The target is the ribonuclease VapC from Euryarchaeota.

Target sequence: MFLDTSAVIELFLGTEKGKRVLESIKEEEAFISIITYAEVAMWCKREGKDFEIWRENVEKITSVVDLDPQIAYDAANITFEAKQKDKSFGIIDGIILASARSVNQRLITKDKHFEGFSDVVIL

Starting minibinder sequence: GLSKEDKKARKEIAEELKELREISKKYKSKKSKDLDENFKKTIAALNNEDTTPNQLIGYLRFIAIFIDLVMGDKGEDLIKRVKKAIKAMEKVAQ

A model of the two together, with the target as the first chain:
Amino acid sequence: MFLDTSAVIELFLGTEKGKRVLESIKEEEAFISIITYAEVAMWCKREGKDFEIWRENVEKITSVVDLDPQIAYDAANITFEAKQKDKSFGIIDGIILASARSVNQRLITKDKHFEGFSDVVIL
Amino acid sequence: GLSKEDKKARKEIAEELKELREISKKYKSKKSKDLDENFKKTIAALNNEDTTPNQLIGYLRFIAIFIDLVMGDKGEDLIKRVKKAIKAMEKVAQ
């Protein structure tokens, strides 16, 4: 299962949606994008939370997928097509979905921009 | 320096976590070593007055996550006790 930043934050906060994320990764390997590090670090700064505690622990339960040229190219293709139906679908959304596909994982997210993708689970 | 309320809460939570750690050792999974390490680090952090309440809350949230990963439904009572500890630290953090 591939988690985006929204799913990771719900997991960390222990919300109802966070419990659903936890159930989905109990039996499976979990993945995140390297971009999620930047987004969670920003969230930690805004909320007064310690990023290093988060990073140390999340690395015990997830594998990080780096951004490489192939993922970046695939992200552009995904984003270009998605913008035909939803102009607010951004390149970061495309990078996340491309990263999930690169490791053959479904994406779990709170973001309704991903509605209509067969390999995405909306929380 | 820490307030008397803060010091009392940290001492009580550290004693609680030692008990939960021993209970959790009865369960084996590929995450059991990580849970035990998290207990150790969190107990040490509770005993270090340089650790902030917000840092302790972060440590405790991950203990709850790892209890669930290791113990599943059998960890429900332990998770409730950790959530109570989080609330106590949130009150101190105000």

All structures and binding effects described here are computed, not measured.

## Mutant 1

Problem: What happens when binder helix 2 changes from D to E at position 34 and N to Q at position 38?

Solution: The mutant is predicted to bind much more weakly than the starting design, our initial reference. E34 rests against target K60 as D34 did, but Q38 lacks the hydrogen bonds N38 made to target N57 and K60. The longer amide may overshoot these partners.

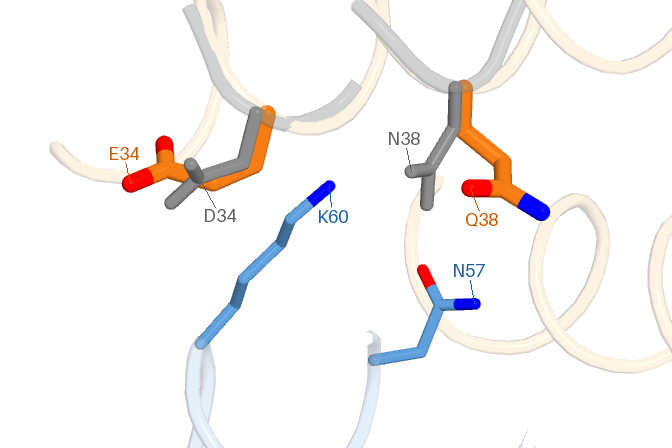
N to Q at position 38 and D to E at position 34 near target N57 and K60, with old side chains gray, new ones orange and target residues blue. Each close-up shows one of several predicted models, with close polar atoms joined by dashes; the discussion ignores those that don't recur across predictions.

## Mutant 2

Problem: What follows from D to K at position 34 and, in helix 3, D to A at position 68?

Solution: Predicted affinity falls. K34 adds a hydrogen bond to the backbone of target K60. A68 still touches target L22 but cannot keep the salt bridge to target K26, a possible cost.

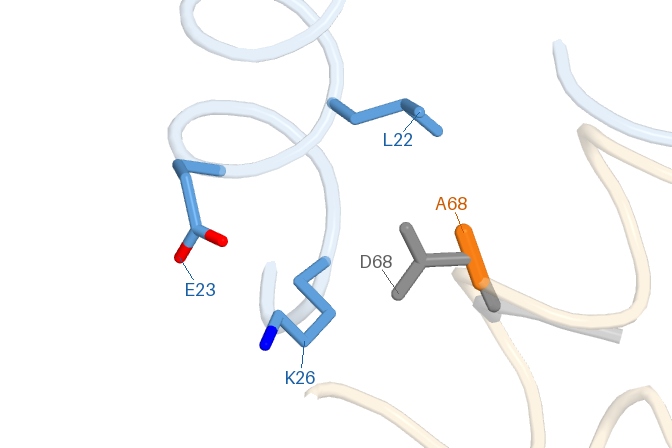
D to A at position 68, with target L22, E23 and K26.

## Mutant 3

Problem: How does helix 3 respond to R to Y at position 61 and L to I at position 69?

Solution: The pair is predicted to diminish binding. Y61 lies against target F12 and L13 but loses arginine's hydrogen bond to the L13 backbone. I69, branched nearer its backbone, keeps target L22 but loses K26. Either loss could matter.

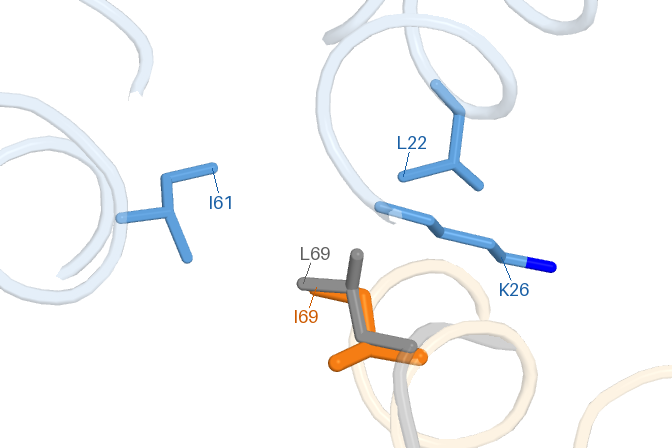
L to I at position 69, with target L22, K26 and I61.

## Mutant 4

Problem: What is the effect of N to F at position 38 and, in helix 3, F to Q at position 62?

Solution: Predicted affinity falls sharply. F38 meets target E56, N57 and K60 without asparagine's hydrogen bonds. Binder F62 covered target F12, I53, W54 and N57, whereas Q62 reaches only F12 and N57. A polar amide probably suits this largely hydrophobic patch poorly.

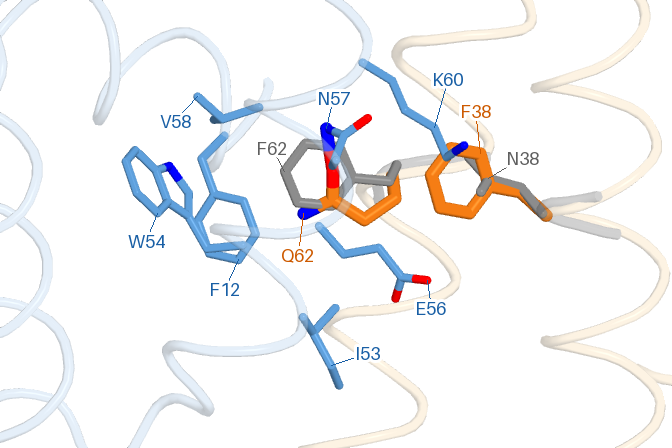
F to Q at position 62 and N to F at position 38, with target F12, I53, W54, N57 and K60.

## Mutant 5

Problem: What comes of K to Y at position 31, in helix 2, and G to E at position 58, in helix 3?

Solution: This mutant is predicted to bind more tightly and becomes the reference. Y31 trades lysine's hydrogen bond to the target K60 backbone for hydrophobic contact with target I25 and I61. Where glycine hardly reached the target, E58 fits against K49, D50 and I53 and hydrogen-bonds to W54 and the D50 backbone. Both mutations plausibly fill unused space, though their contributions cannot be separated.

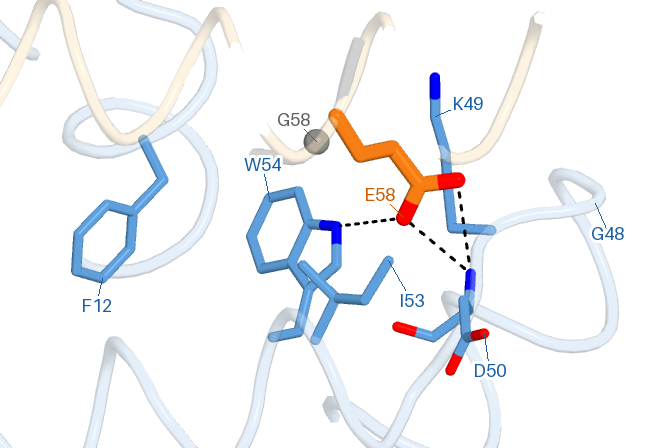
G to E at position 58, with target K49, D50, I53 and W54.

## Mutant 6

Problem: How does the reference fare with D to Y at position 68 and L to V at position 69?

Solution: Weaker binding is predicted. Y68 leans on target L22 and E23, giving up aspartate's salt bridges to target K19 and K26. V69 seems too short to maintain leucine's packing against target L22 and I25.

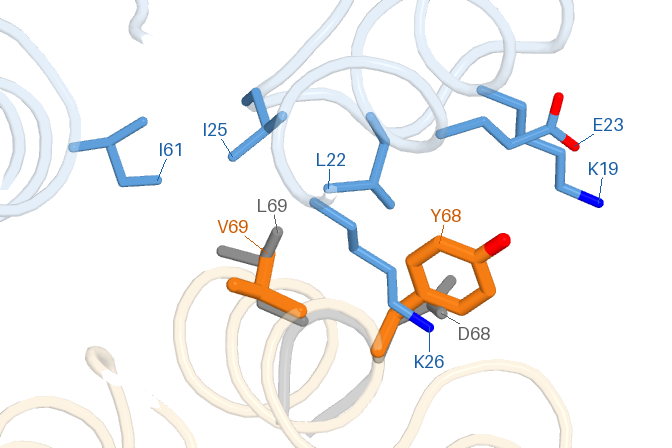
D to Y at position 68 and L to V at position 69, with target K19, L22, E23, I25 and K26.

## Mutant 7

Problem: What results from D to M at position 34 and, in helix 3, F to E at position 66?

Solution: These mutations are predicted to diminish binding. M34 preserves contact with target K60. The F66 ring lay across target N57, K60 and I61, while E66 only grazes N57, suggesting that a carboxylate cannot replace that broad nonpolar surface.

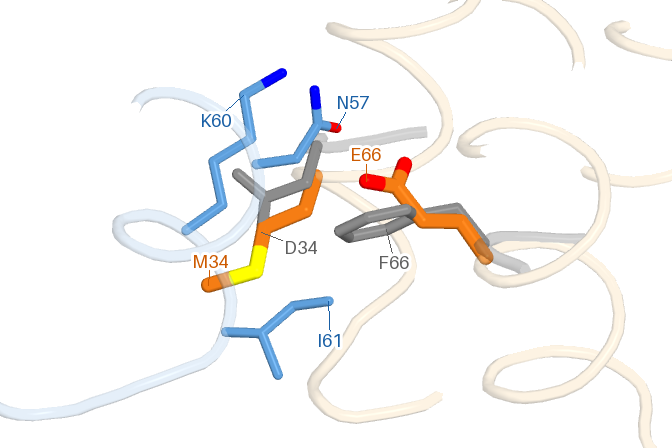
F to E at position 66 and D to M at position 34, with target N57, K60 and I61.

## Mutant 8

Problem: What happens in helix 2 with D to G at position 34 and K to E at position 41?

Solution: Predicted affinity rises, and this mutant becomes the reference. G34 largely withdraws from target K60. Position 41 exchanges a salt bridge with target E56 for one with K60, despite now sitting near the like-charged E56. Binder E37 loses its own bridge to K60, while binder K30 and Y31 gain hydrogen bonds to the target backbone. The new charge pairing, the extra room or both may help.

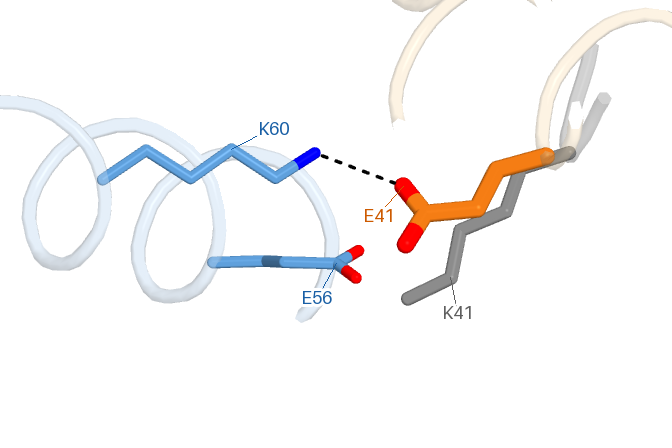
K to E at position 41, with target E56 and K60.

## Mutant 9

Problem: What do N to D at position 38 and L to Y at position 69 do?

Solution: The mutant is predicted to bind more weakly. D38 forms a salt bridge with target K60 in place of asparagine's hydrogen bonds to N57 and K60. Y69 reaches target L11 and hydrogen-bonds to its backbone but leaves I25, as does the side chain of binder Y31. The new polar contacts apparently fail to compensate.

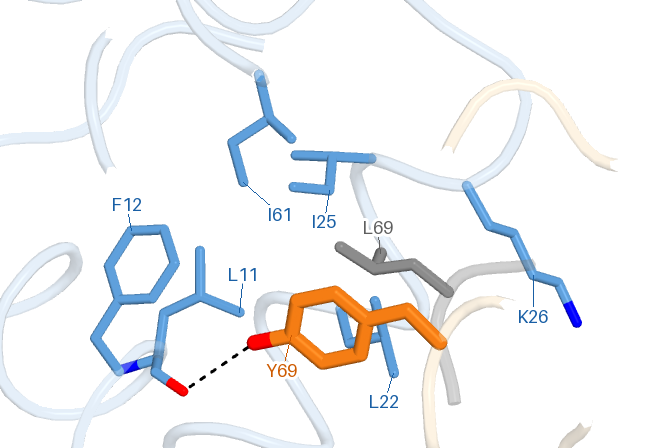
L to Y at position 69, with target L11, L22, I25 and I61.

## Mutant 10

Problem: What is the effect of the loop mutations K to L at position 30 and G to I at position 72?

Solution: Predicted affinity is essentially unchanged, and the reference stays. L30 touches target E28 but gives up hydrogen bonds to the I25 and E28 backbones. I72 settles against target K26, which glycine only brushed, while binder D68 loses its bonds to K26. Gains and losses may cancel.

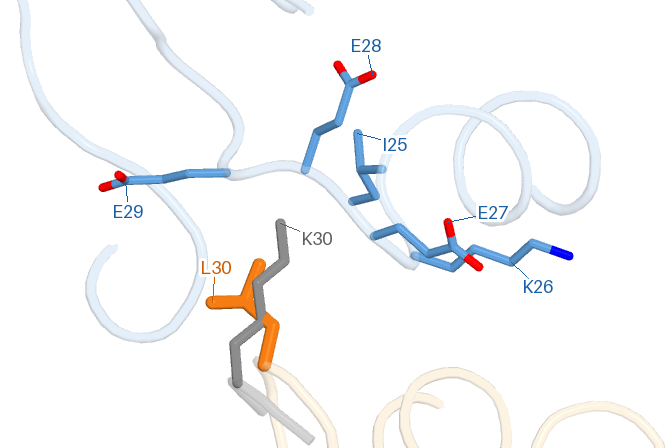
K to L at position 30, with target I25 through E29.

## Mutant 11

Problem: What follows from Y to E at position 31 and E to K at position 58?

Solution: Predicted affinity drops steeply. The complex cannot be modelled reliably, so the new contacts are unknown. Plausibly, E31 is too polar for target I25 and I61, and K58 cannot accept a hydrogen bond from target W54 as glutamate can.

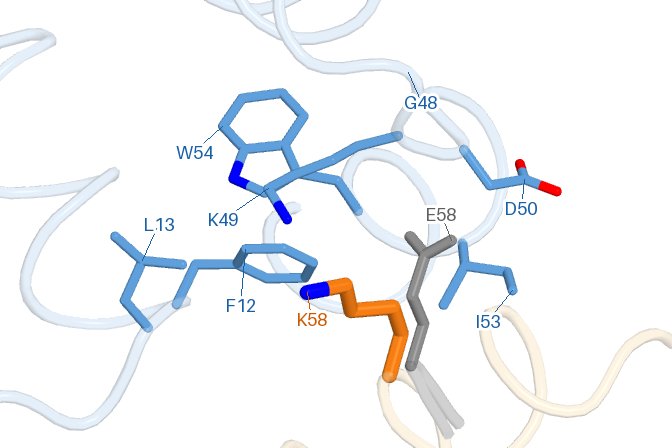
E to K at position 58, with target K49, D50, I53 and W54.

## Mutant 12

Problem: How does N to D at position 38 combine with E to A at position 58?

Solution: Far weaker binding is predicted. D38 again swaps hydrogen bonds for a salt bridge to target K60. A58 retains only target I53, losing K49, D50 and W54. Mutant 9 shares D38 and suffers less, which suggests that trimming E58 is costly.

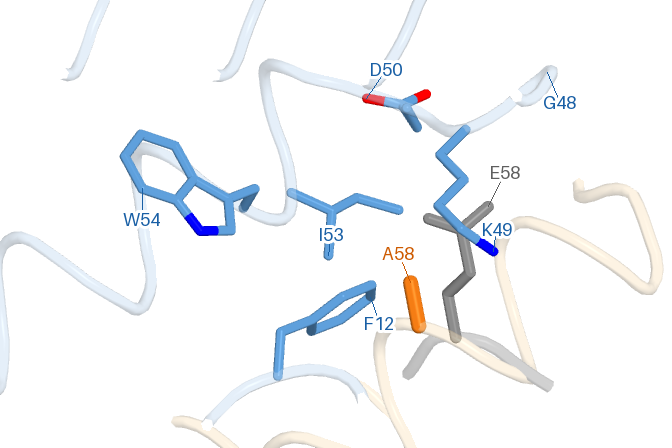
E to A at position 58, with target K49, D50, I53 and W54.

## Mutant 13

Problem: What happens in helix 3 with I to E at position 65 and D to S at position 68?

Solution: Predicted affinity falls. E65 still meets target F12, but brings a charge to a hydrophobic surface. S68 scarcely reaches target L22 and K26 and lacks aspartate's salt bridges to K19 and K26. Either mutation could be responsible.

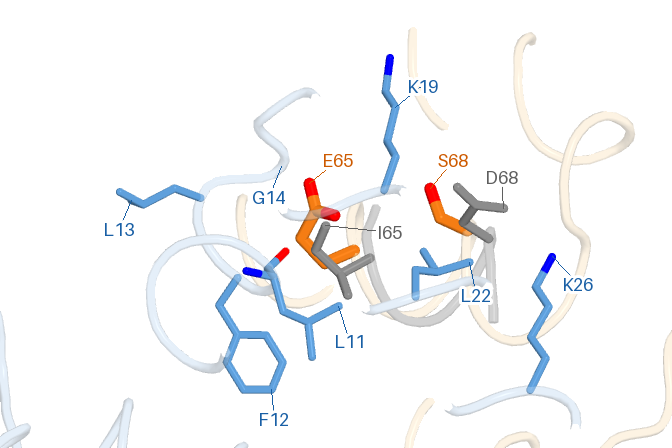
D to S at position 68 and I to E at position 65, with target F12, K19, L22 and K26.

## Mutant 14

Problem: What results from G to R at position 34 and N to E at position 38?

Solution: Together they are predicted to diminish binding greatly. R34 adds packing and a backbone hydrogen bond at target K60, and E38 forms a salt bridge to it. These gains do not explain the result, but asparagine's hydrogen bonds are gone, as in every replacement tried at position 38.

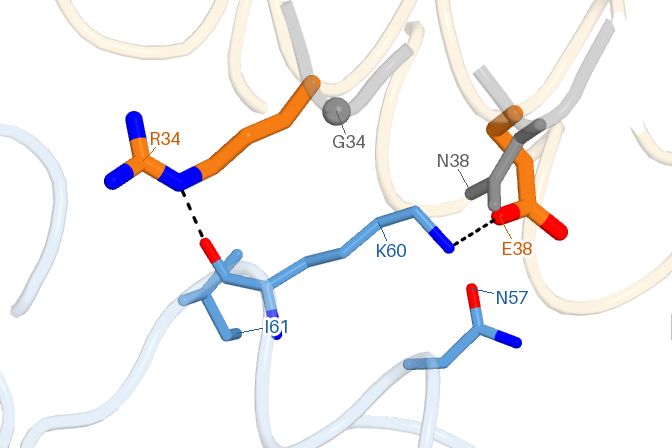
N to E at position 38 and G to R at position 34, with target N57, K60 and I61.

## Mutant 15

Problem: What comes of E to I at position 37, in helix 2, and E to Y at position 58?

Solution: The mutant is predicted to bind far more weakly. I37 makes closer contact with target K60 than glutamate did. Y58 lies against target F12, K49 and I53 and hydrogen-bonds to K49, but loses the bonds to W54 and the D50 backbone. Bulk seems a poor substitute for those interactions.

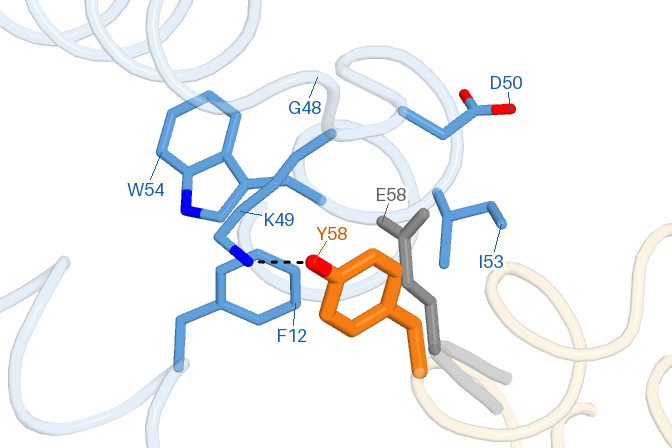
E to Y at position 58, with target F12, K49, D50, I53 and W54.

## Mutant 16

Problem: How does the reference respond to F to L at position 66 and L to E at position 69?

Solution: Predicted affinity falls sharply, and no dependable binding arrangement emerges. L66 offers less surface than the ring that covered target N57, K60 and I61. E69 puts a charge where leucine met target L22, I25 and I61, which is probably unfavorable.

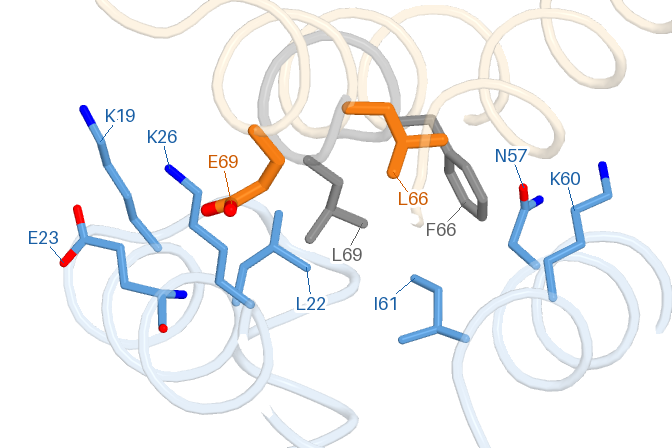
L to E at position 69 and F to L at position 66, with target L22, N57, K60 and I61.

## What the target wants

The best design is mutant 8, which carries K to Y at position 31, D to G at position 34, K to E at position 41 and G to E at position 58. It is predicted to bind far more tightly than the starting design, with a confidently modelled interface.

Final sequence: GLSKEDKKARKEIAEELKELREISKKYKSKYSKGLDENFKETIAALNNEDTTPNQLIEYLRFIAIFIDLVMGDKGEDLIKRVKKAIKAMEKVAQ

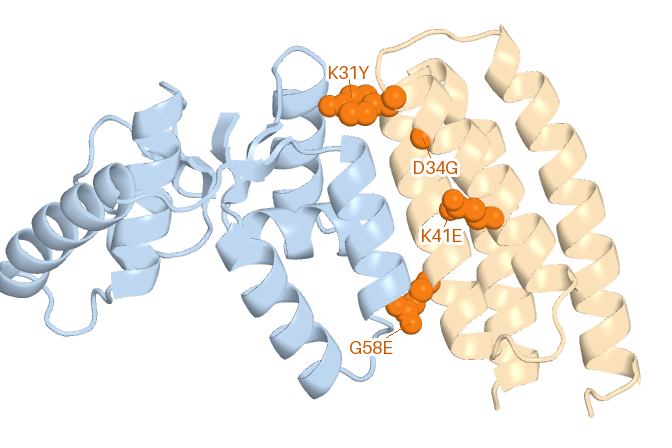
The final complex, with the target pale blue, the binder pale orange and the mutated side chains as orange spheres.

Because mutations come in pairs, individual preferences are inferences. The predictions favor a hydrophobic core of binder residues: F62 on target F12, I53 and W54, I65 on F12, F66 on K60 and I61, and Y31 and L69 around I25 and I61.

Around that core, they favor well-matched polar groups on the binder: E58 for target W54 and the D50 backbone, N38 for N57 and K60, E41 for K60, and D68 near K19 and K26. Binder position 34 appears to need no side chain, and loop positions 30 and 72 tolerate the hydrophobic pair tried.

The predictions argue against charged or smaller side chains in the core, and against replacing N38 or E58, even when the replacement offers a new salt bridge or more packing.